The target, a DUF4276 family protein (possibly a single domain of it), had this sequence: MVKSIIYLEGGGDSKELRSRCREGFRKLLERNGFKDKMPRFVACGGRNTAFSDFKVAHEQKIYTFVALWVDSEEPLEDIHKTWEHVQKRDGWEKPHNSIDEQLLFMTTCMETLIAADRETLQQVFKPLQESALPSLYNLEKQPRHELYQKLKKATQGCAAPYEKGKISFEVLGKLNAETLQQHLPSVARTWHILQQKL

The starting design, a 77-residue helical minibinder, had this one: MGELSLEDKAELKFLKFDVDDDAMNLYLLIFDFRKAKGASPEKRAEMLAKIEKHAEKLEKSIEAYRRGLEEAERRAQ

Folding the sequences together gives this model.
């Protein structure tokens, strides 16, 4: 059996951005409890490619654990009914013999995770306009486009303001998972699953 | 020489990804250092230390890939 593998939405068509995506998620897991049991990551660019490549790996049956980790795009009605959500949202049919624990969400997007760790934001972005940041209450209910705009506004006074790509993946790799789990039920679910499967 | 197993092909692919990632990150660290001509001596020393640490990381990933190739080819005999 080969190591566990996680398919990611991210990196577009850029070799550099795909490498940064893998590095960001690698650092996120390494610093938050998985240093000695790291999975392999595949940065697939778009979510449909990530799903297609996940299905191939799932059917090969050579990996200890195969997961797909993508944005939910919209708030979840039930964080445990993952394939139901993407069938409704994306038209993705649940793969044969797959389980909900193989589909992991950033709810509603990666910016939701970034916005949840205020201490890390304060360390990375100086000055940080905290009044522009979203409330931590019900953060997974906030629309993804609003979160991106709030992060841009809160960091616009910095030498390197928040933007998608290099900066977003660098920040992702610095986040504190205990903090994320306190504010984000989807992250708490993801950490529980990874602790059992990795 | 026989054909590599599906498991060996997959493992070699990921060992190669590790080398590619380490090489890309080292290149970007060197590029950032060259652009920091106006930075303090302390900042430049910090950046150089990161470059040196990443060079060691790249050496390790190259060795892991080399060992993986040798083992996979041995199993294919």
């Amino acid at each position: 059996m080969v190591k566990s593998i996680i398919y990611l939405e991210g990196g577009g068509d850029s070799k550099e951005l795909r490498s940064r995506c893998r590095e960001g998620f690698r650092k996120l897991l390494e610093r938050n409890g998985f240093k000695d049991k790291m999975p392999r990551f595949v940065a697939c660019g778009g979510r449909n490619t990530a799903f297609s490549d996940f299905k191939v790996a799932h059917e090969q049956k050579i990996y200890t654990f195969v997961a797909l980790w993508v944005d939910s795009e919209e708030p979840l009605e039930d964080i445990h009914k993952t394939w139901e959500h993407v069938q409704k949202r994306d038209g993705w049919e649940k793969p044969h013999n797959s389980i909900d624990e193989q589909l992991l969400f950033m709810t509603t997007c990666m910016e939701t995770l970034i916005a949840a760790d205020r201490e890390t934001l304060q360390q990375v972005f100086k000055p940080l306009q905290e009044s522009a940041l979203p409330s931590l209450y019900n953060l997974e209910k906030q629309p993804r486009h609003e979160l991106y705009q709030k992060l841009k506004k809160a960091t616009q006074g910095c030498a390197a303001p928040y933007e998608k790509g290099k900066i977003s993946f660098e920040v992702l790799g610095k986040l504190n998972a205990e903090t994320l789990q306190q504010h984000l039920p989807s992250v708490a679910r993801t950490w529980h699953i990874l602790q059992q499967k990795l | 020489m026989g054909e590599l197993s599906l498991e060996d092909k997959a493992e070699l692919k990921f060992l190669k990804f590790d080398v590619d990632d380490d090489a890309m990150n080292l290149y970007l660290l060197i590029f950032d250092f060259r652009k920091a001509k106006g930075a303090s001596p302390e900042k430049r020393a910090e950046m150089l230390a990161k470059i040196e640490k990443h060079a060691e990381k790249l050496e390790k990933s190259i060795e892991a890939y080399r060992r993986g190739l040798e083992e996979a080819e041995r199993r294919a005999q």

The binder's first helix lay across target strand residues Ile5, Arg40 and Val42, with loop residue Ile62 toward one end and the helical stretch from Glu16 to Arg26 toward the other. Its second helix approached that stretch too. Every structure and every effect on binding described here was predicted by computer, not measured.

## Mutant 1: Leu6Phe/Asp32Leu

At opposite ends of the binder's first helix, Leu6 rested on target Ile62 and Asp32 formed a salt bridge with target Lys166. Computed binding went down sharply, leaving no reliable pose. The lost charge pairing or the bulkier ring could have been responsible.

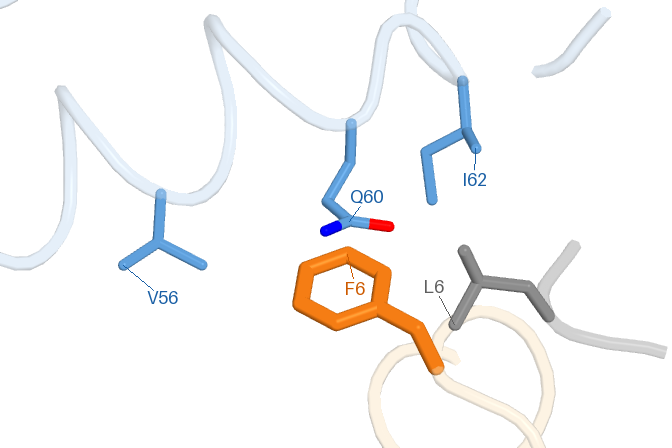
Leu6Phe near target Val56, Gln60 and Ile62, with the old side chain gray, the new one orange and target residues blue. In every panel, a dashed line is a polar contact in that particular model; a bond that most other predictions lack is treated as absent in the text.

## Mutant 2: Phe17Tyr/Asn25Lys

Midway along the first helix, Phe17 had no stable partner and Asn25 only grazed target Ser19 and Glu23. Computed binding went up, and this mutant became the baseline. Tyr17 lay against target Arg22, while Lys25 paired with Glu23 despite nearby Lys27. Binder Met24 also reached target Glu16. Both changes plausibly put underused positions to work.

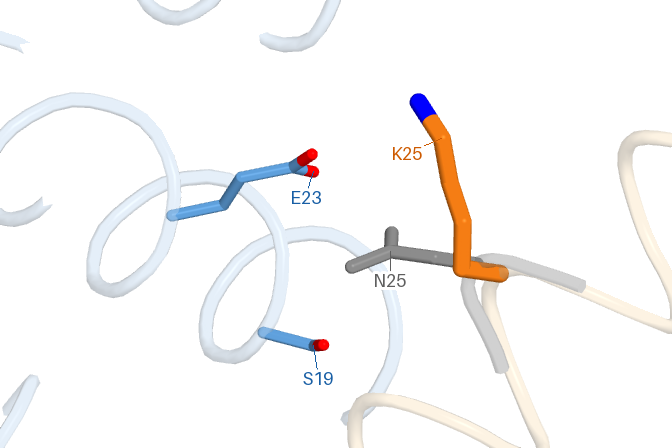
Asn25Lys beside target Ser19 and Glu23.

## Mutant 3: Glu7Ile/Asp21Leu

Binder Glu7 touched target Val2 and Ile62, while Asp21 hydrogen-bonded to target Ser19 and paired with Arg22. Computed binding went far down, and the binder could not be placed with confidence. Leucine may have suited that polar patch poorly, although Ile7 could also have contributed.

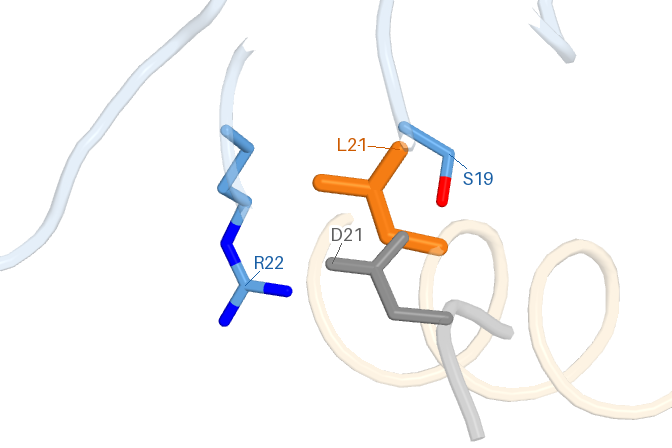
Asp21Leu beside target Ser19 and Arg22.

## Mutant 4: Glu11Ala/Tyr17Ala

Binder Glu11 made a salt bridge with target Arg40, and Tyr17 leaned on target Arg22. With both shortened, computed binding went down. Neither alanine kept a lasting contact, probably because a methyl group could not span the gap.

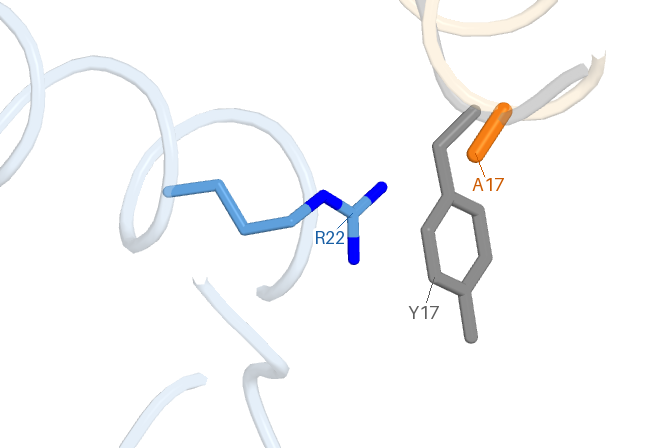
Tyr17Ala beside target Arg22.

## Mutant 5: Phe14Glu/Asp18Gln

Binder Phe14 covered target Ile5, Arg40 and Val42, and Asp18, a helical turn away, paired with Arg40. Computed binding went down steeply, with no dependable pose. Putting a charge against hydrophobic Ile5 and Val42 was a likely cost, since burying a carboxylate strips away its water.

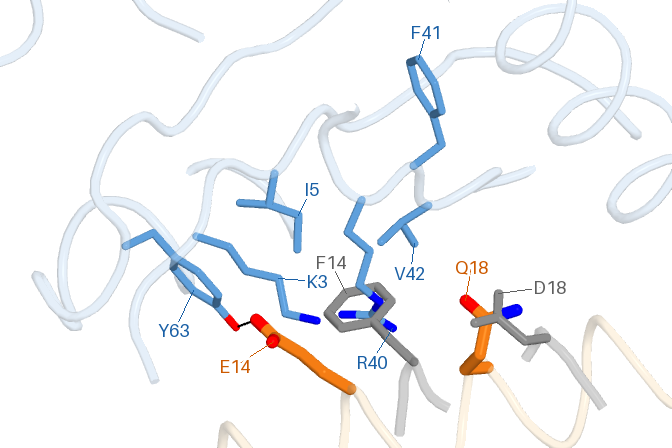
Phe14Glu/Asp18Gln among target Ile5, Arg40, Val42 and Tyr63.

## Mutant 6: Glu7Gln/Ala10Lys

Early in the first helix, Glu7 lay on target Val2 and Ile62, and Ala10 on target Tyr63. The result was a large step down in computed binding and an uncertain placement. Lysine may have been too long for the space alanine occupied, though the glutamine was not tested alone.

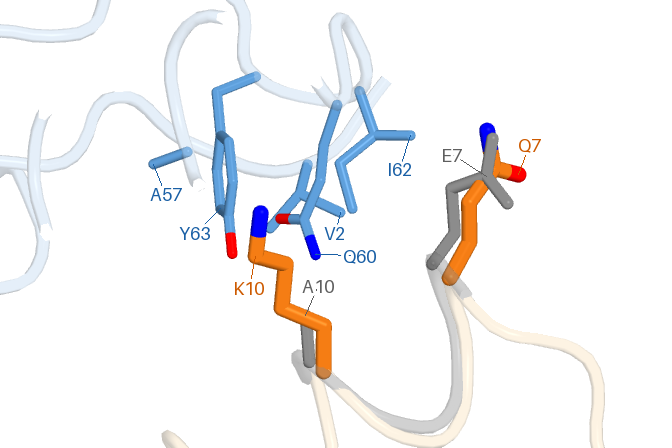
Glu7Gln/Ala10Lys laid onto the baseline pose, near target Val2, Ile62 and Tyr63.

## Mutant 7: Phe14Thr/Leu15Met

Binder Phe14 sat on the target's strands, whereas Leu15 only brushed target Arg40. Computed binding again went far down, and no convincing complex emerged. Small, polar threonine probably could not replace the ring's broad contact.

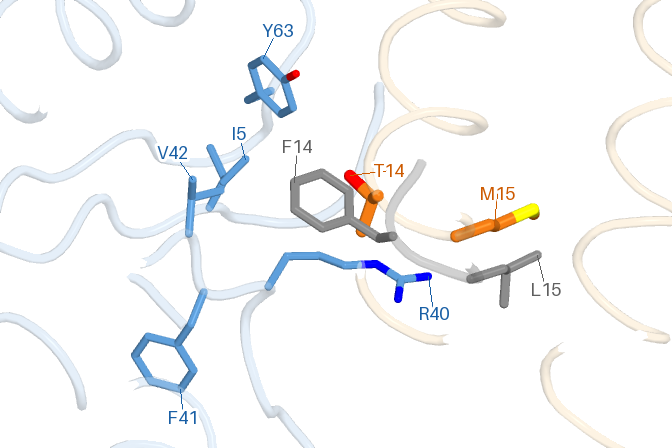
Phe14Thr/Leu15Met near target Ile5, Arg40 and Val42.

## Mutant 8: Asp21Asn/Lys50Glu

Binder Asp21 engaged target Ser19 and Arg22, while Lys50, on the second helix, had no regular partner. Computed binding went up, making this the new baseline, with Tyr17 and Lys25 retained.

The pose shifted. Asn21 rested on target Arg22, and Glu50 paired with target Lys27, though close to like-charged Glu23. Binder Tyr17 gained contact with Val42 and a hydrogen bond to the Ala43 backbone, and Asp18 switched from Arg40 to Arg22. Binder Leu6 and Ala10 left target Ile62 and Tyr63. The gain may have come from this reseating more than from any single pairing.

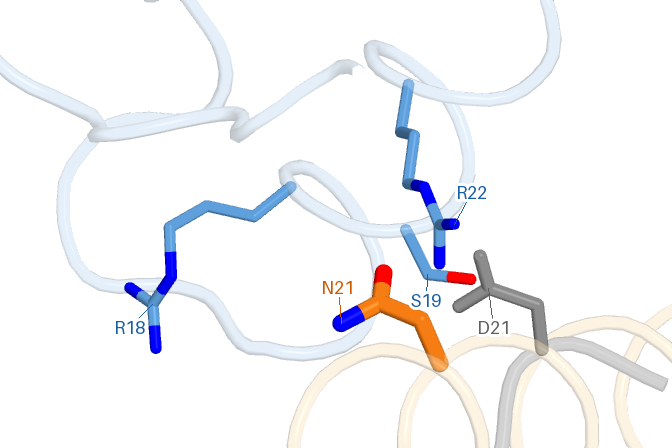
Asp21Asn near target Arg18, Ser19 and Arg22.

## Mutant 9: Phe14Val/Leu15Ile

Binder Phe14 still covered target Ile5, Arg40 and Val42, with Leu15 at the margin of Arg40. Computed binding went down heavily, and the pose became unreliable. Valine is hydrophobic but short, suggesting that size mattered here. Both new residues also branch at the beta carbon, which helices tend to disfavor.

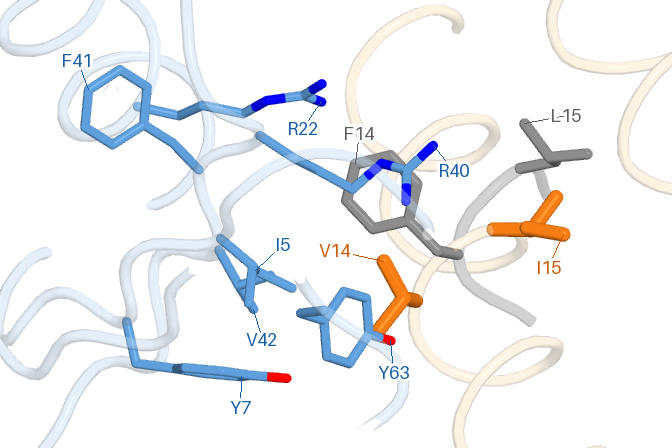
Phe14Val/Leu15Ile near target Ile5, Arg22, Arg40 and Val42.

## Mutant 10: Tyr17Phe/Leu28Phe

Binder Tyr17 touched target Arg22 and Val42 and hydrogen-bonded to the Ala43 backbone, while Leu28 lay on target Glu16 and Arg20. Computed binding went a long way down, without a trustworthy pose. Phe17 lacked the hydroxyl for that bond, but the starting design had managed with it, so crowding by Phe28 was also plausible.

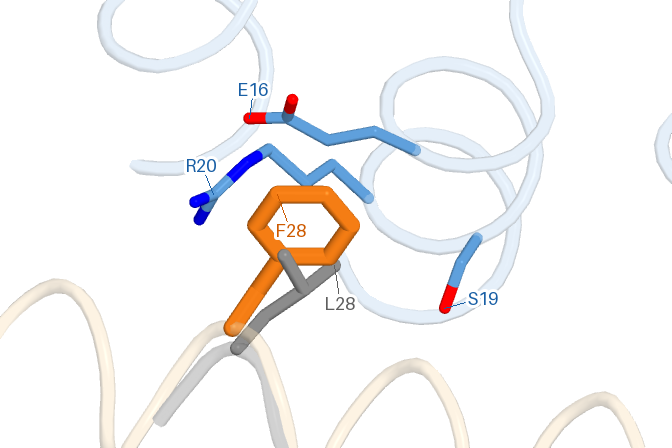
Leu28Phe laid onto the baseline pose, beside target Glu16, Ser19 and Arg20.

## Mutant 11: Phe14Val/Lys53Arg

Binder Phe14 occupied its strand patch, and second-helix Lys53 paired with target Glu30 near like-charged Arg26. Computed binding went down markedly, with no clear placement. Arginine preserved the charge at position 53, so suspicion fell on Val14, which this mutant shared with mutant 9.

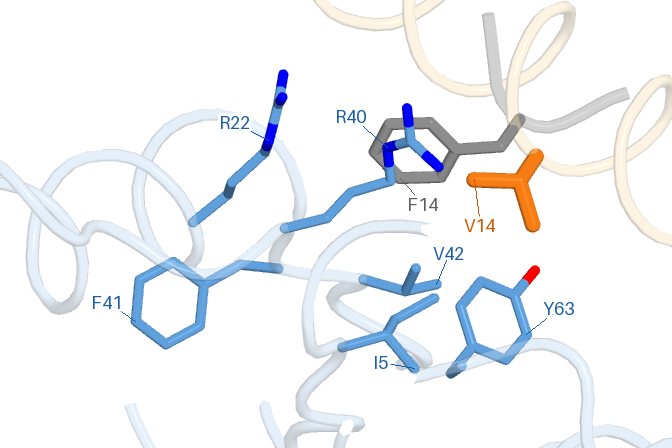
Phe14Val near target Ile5, Arg40 and Val42.

## Mutant 12: Asp18Trp/Lys53Tyr

Binder Asp18 and Lys53 formed salt bridges with target Arg22 and Glu30, respectively. Aromatic replacements sent computed binding far down and left the pose in doubt. They removed the charge pairings and added bulk, either of which might explain the loss.

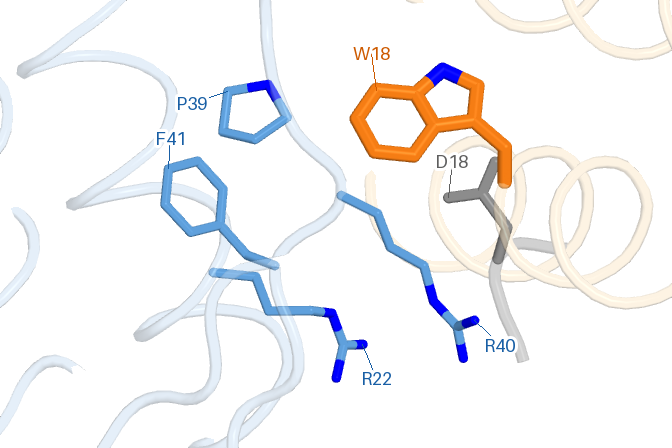
Asp18Trp near target Arg22, Arg40 and Phe41.

## Mutant 13: Asp18Glu/Asn21Arg

Binder Asp18 and Asn21 both met target Arg22, the first by charge and the second by packing. Computed binding went down severely, and no credible pose was found. Arg21 would have brought positive charge close to Arg22, and the longer Glu18 may have fitted less well.

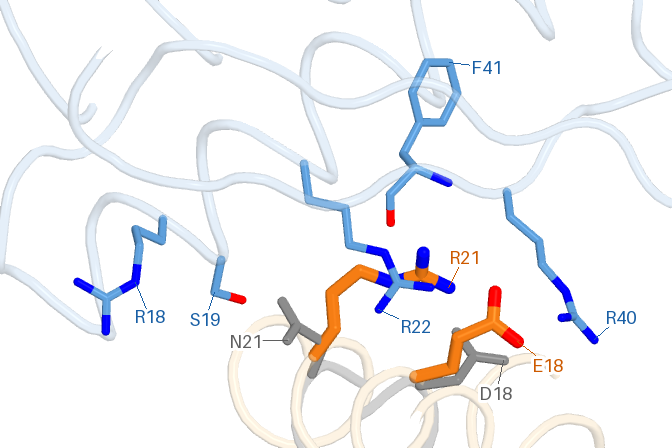
Asp18Glu/Asn21Arg laid onto the baseline pose, near target Arg18, Ser19, Arg22 and Arg40.

## Mutant 14: Met24Gly/Lys43Glu

Binder Met24 rested on target Ser19, and second-helix Lys43 sat near like-charged target Lys174. Computed binding went down by a wide margin. Gly24 scarcely reached Ser19 and Arg22, and Glu43 found no partner. The binder moved, with Glu11 and Phe14 meeting target Lys3 and Ala10 meeting Ile62, while Glu11 lost Arg40, Phe14 lost Val42 and Tyr17 lost Arg22. Glycine probably removed useful packing and loosened the helix.

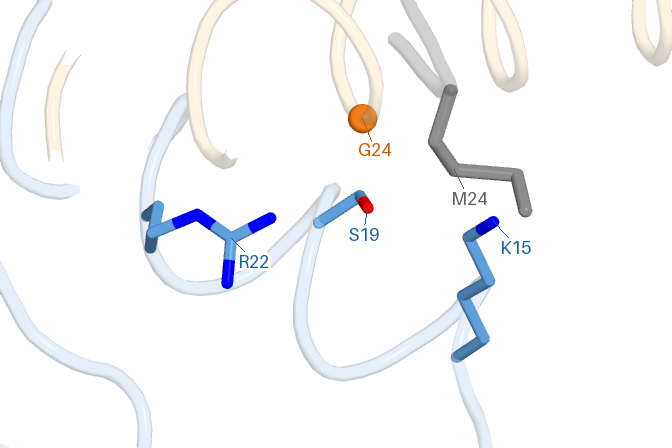
Met24Gly near target Lys15, Ser19 and Arg22.

## Mutant 15: Lys25Phe/His54Gln

Binder Lys25 now lay on target Glu23, close to like-charged Arg20, and second-helix His54 hydrogen-bonded to Glu23. Computed binding went up substantially, and both changes joined the baseline. Phe25 packed against Glu23, Gln54 hardly touched it, and binder Met24 regained target Glu16. The ring may have offered more packing surface without repelling Arg20, though its share could not be separated from that of Gln54.

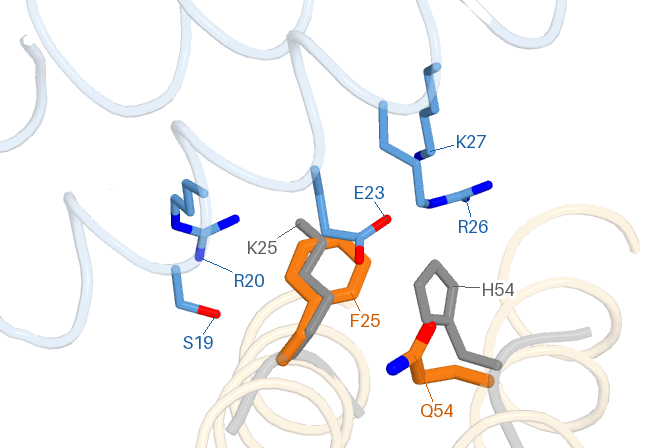
Lys25Phe/His54Gln near target Arg20, Glu23, Arg26 and Lys27.

## Mutant 16: Leu6Thr/Glu50Arg

Binder Leu6 only skimmed target Gln60, and Glu50 paired with target Lys27. Computed binding stayed about level, so the baseline stood. Thr6 remained marginal, while Arg50 paired with target Glu170 at the price of lying near Lys27. With both charges within reach, position 50 apparently could trade partners.

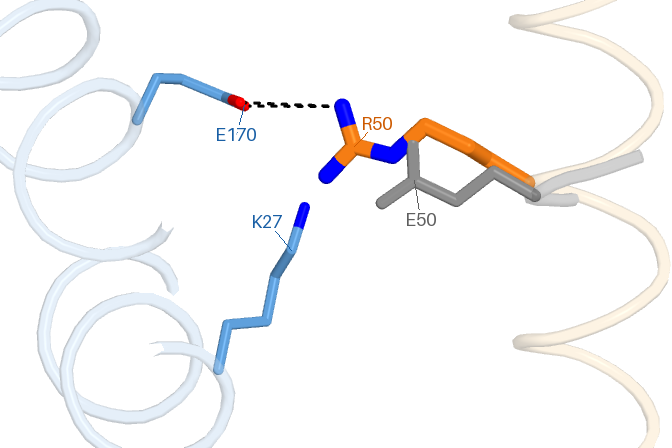
Glu50Arg with target Lys27 and Glu170.

## Mutant 17: Glu11Ile/Phe14Tyr

Binder Glu11 touched target Met1 and paired with Arg40, while Phe14 covered Ile5, Arg40 and Val42. Computed binding was essentially unchanged, and the baseline was kept. Tyr14 preserved the ring's contacts and added a hydrogen bond to target Arg22, and Ile11 settled on target Val2. These may have offset the lost salt bridge.

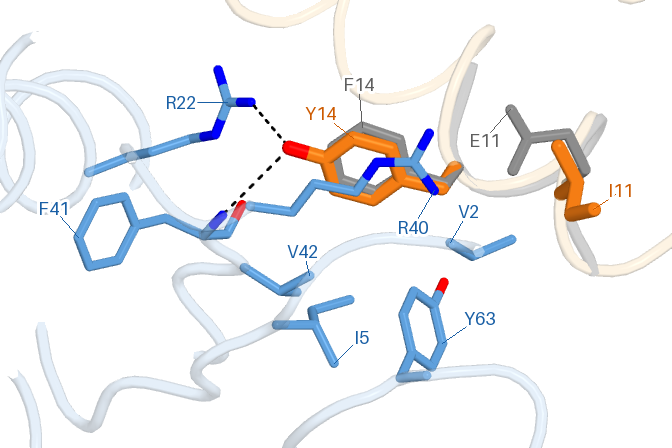
Glu11Ile/Phe14Tyr near target Val2, Ile5, Arg22, Arg40 and Val42.

## The final design and what the target favors

The best design was mutant 15, which differed from the start by Phe17Tyr/Asp21Asn/Asn25Phe/Lys50Glu/His54Gln and had a confidently modelled interface with far higher computed binding: MGELSLEDKAELKFLKYDVDNDAMFLYLLIFDFRKAKGASPEKRAEMLAEIEKQAEKLEKSIEAYRRGLEEAERRAQ

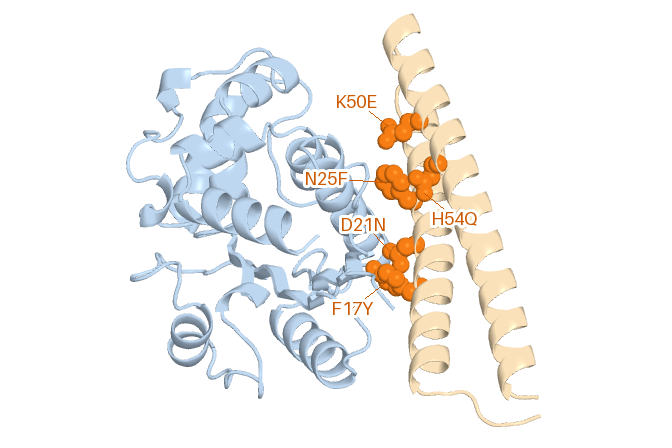
The final complex, with the target pale blue, the binder pale orange and side chains that differ from the start as orange spheres.

The predictions favored an aromatic ring at binder position 14, phenylalanine or tyrosine, over target Ile5, Arg40 and Val42. Around target Arg22 they favored Tyr17, which also reached the Ala43 backbone, with acidic Asp18 and small, polar Asn21. Along the target helix, they favored hydrophobic Met24, Phe25 and Leu28 against the stretch from Lys15 to Glu23, followed by Asp32 paired with Arg20 and Lys166. Binder positions 6, 11 and 50 appeared more forgiving.

The clearest thing to avoid was a small or charged residue at position 14. Mutants with extra bulk at 10, 18 or 28, leucine or arginine at 21, glycine at 24 or leucine at 32 also lost computed binding. Each carried a second change, however, so those warnings remain tentative.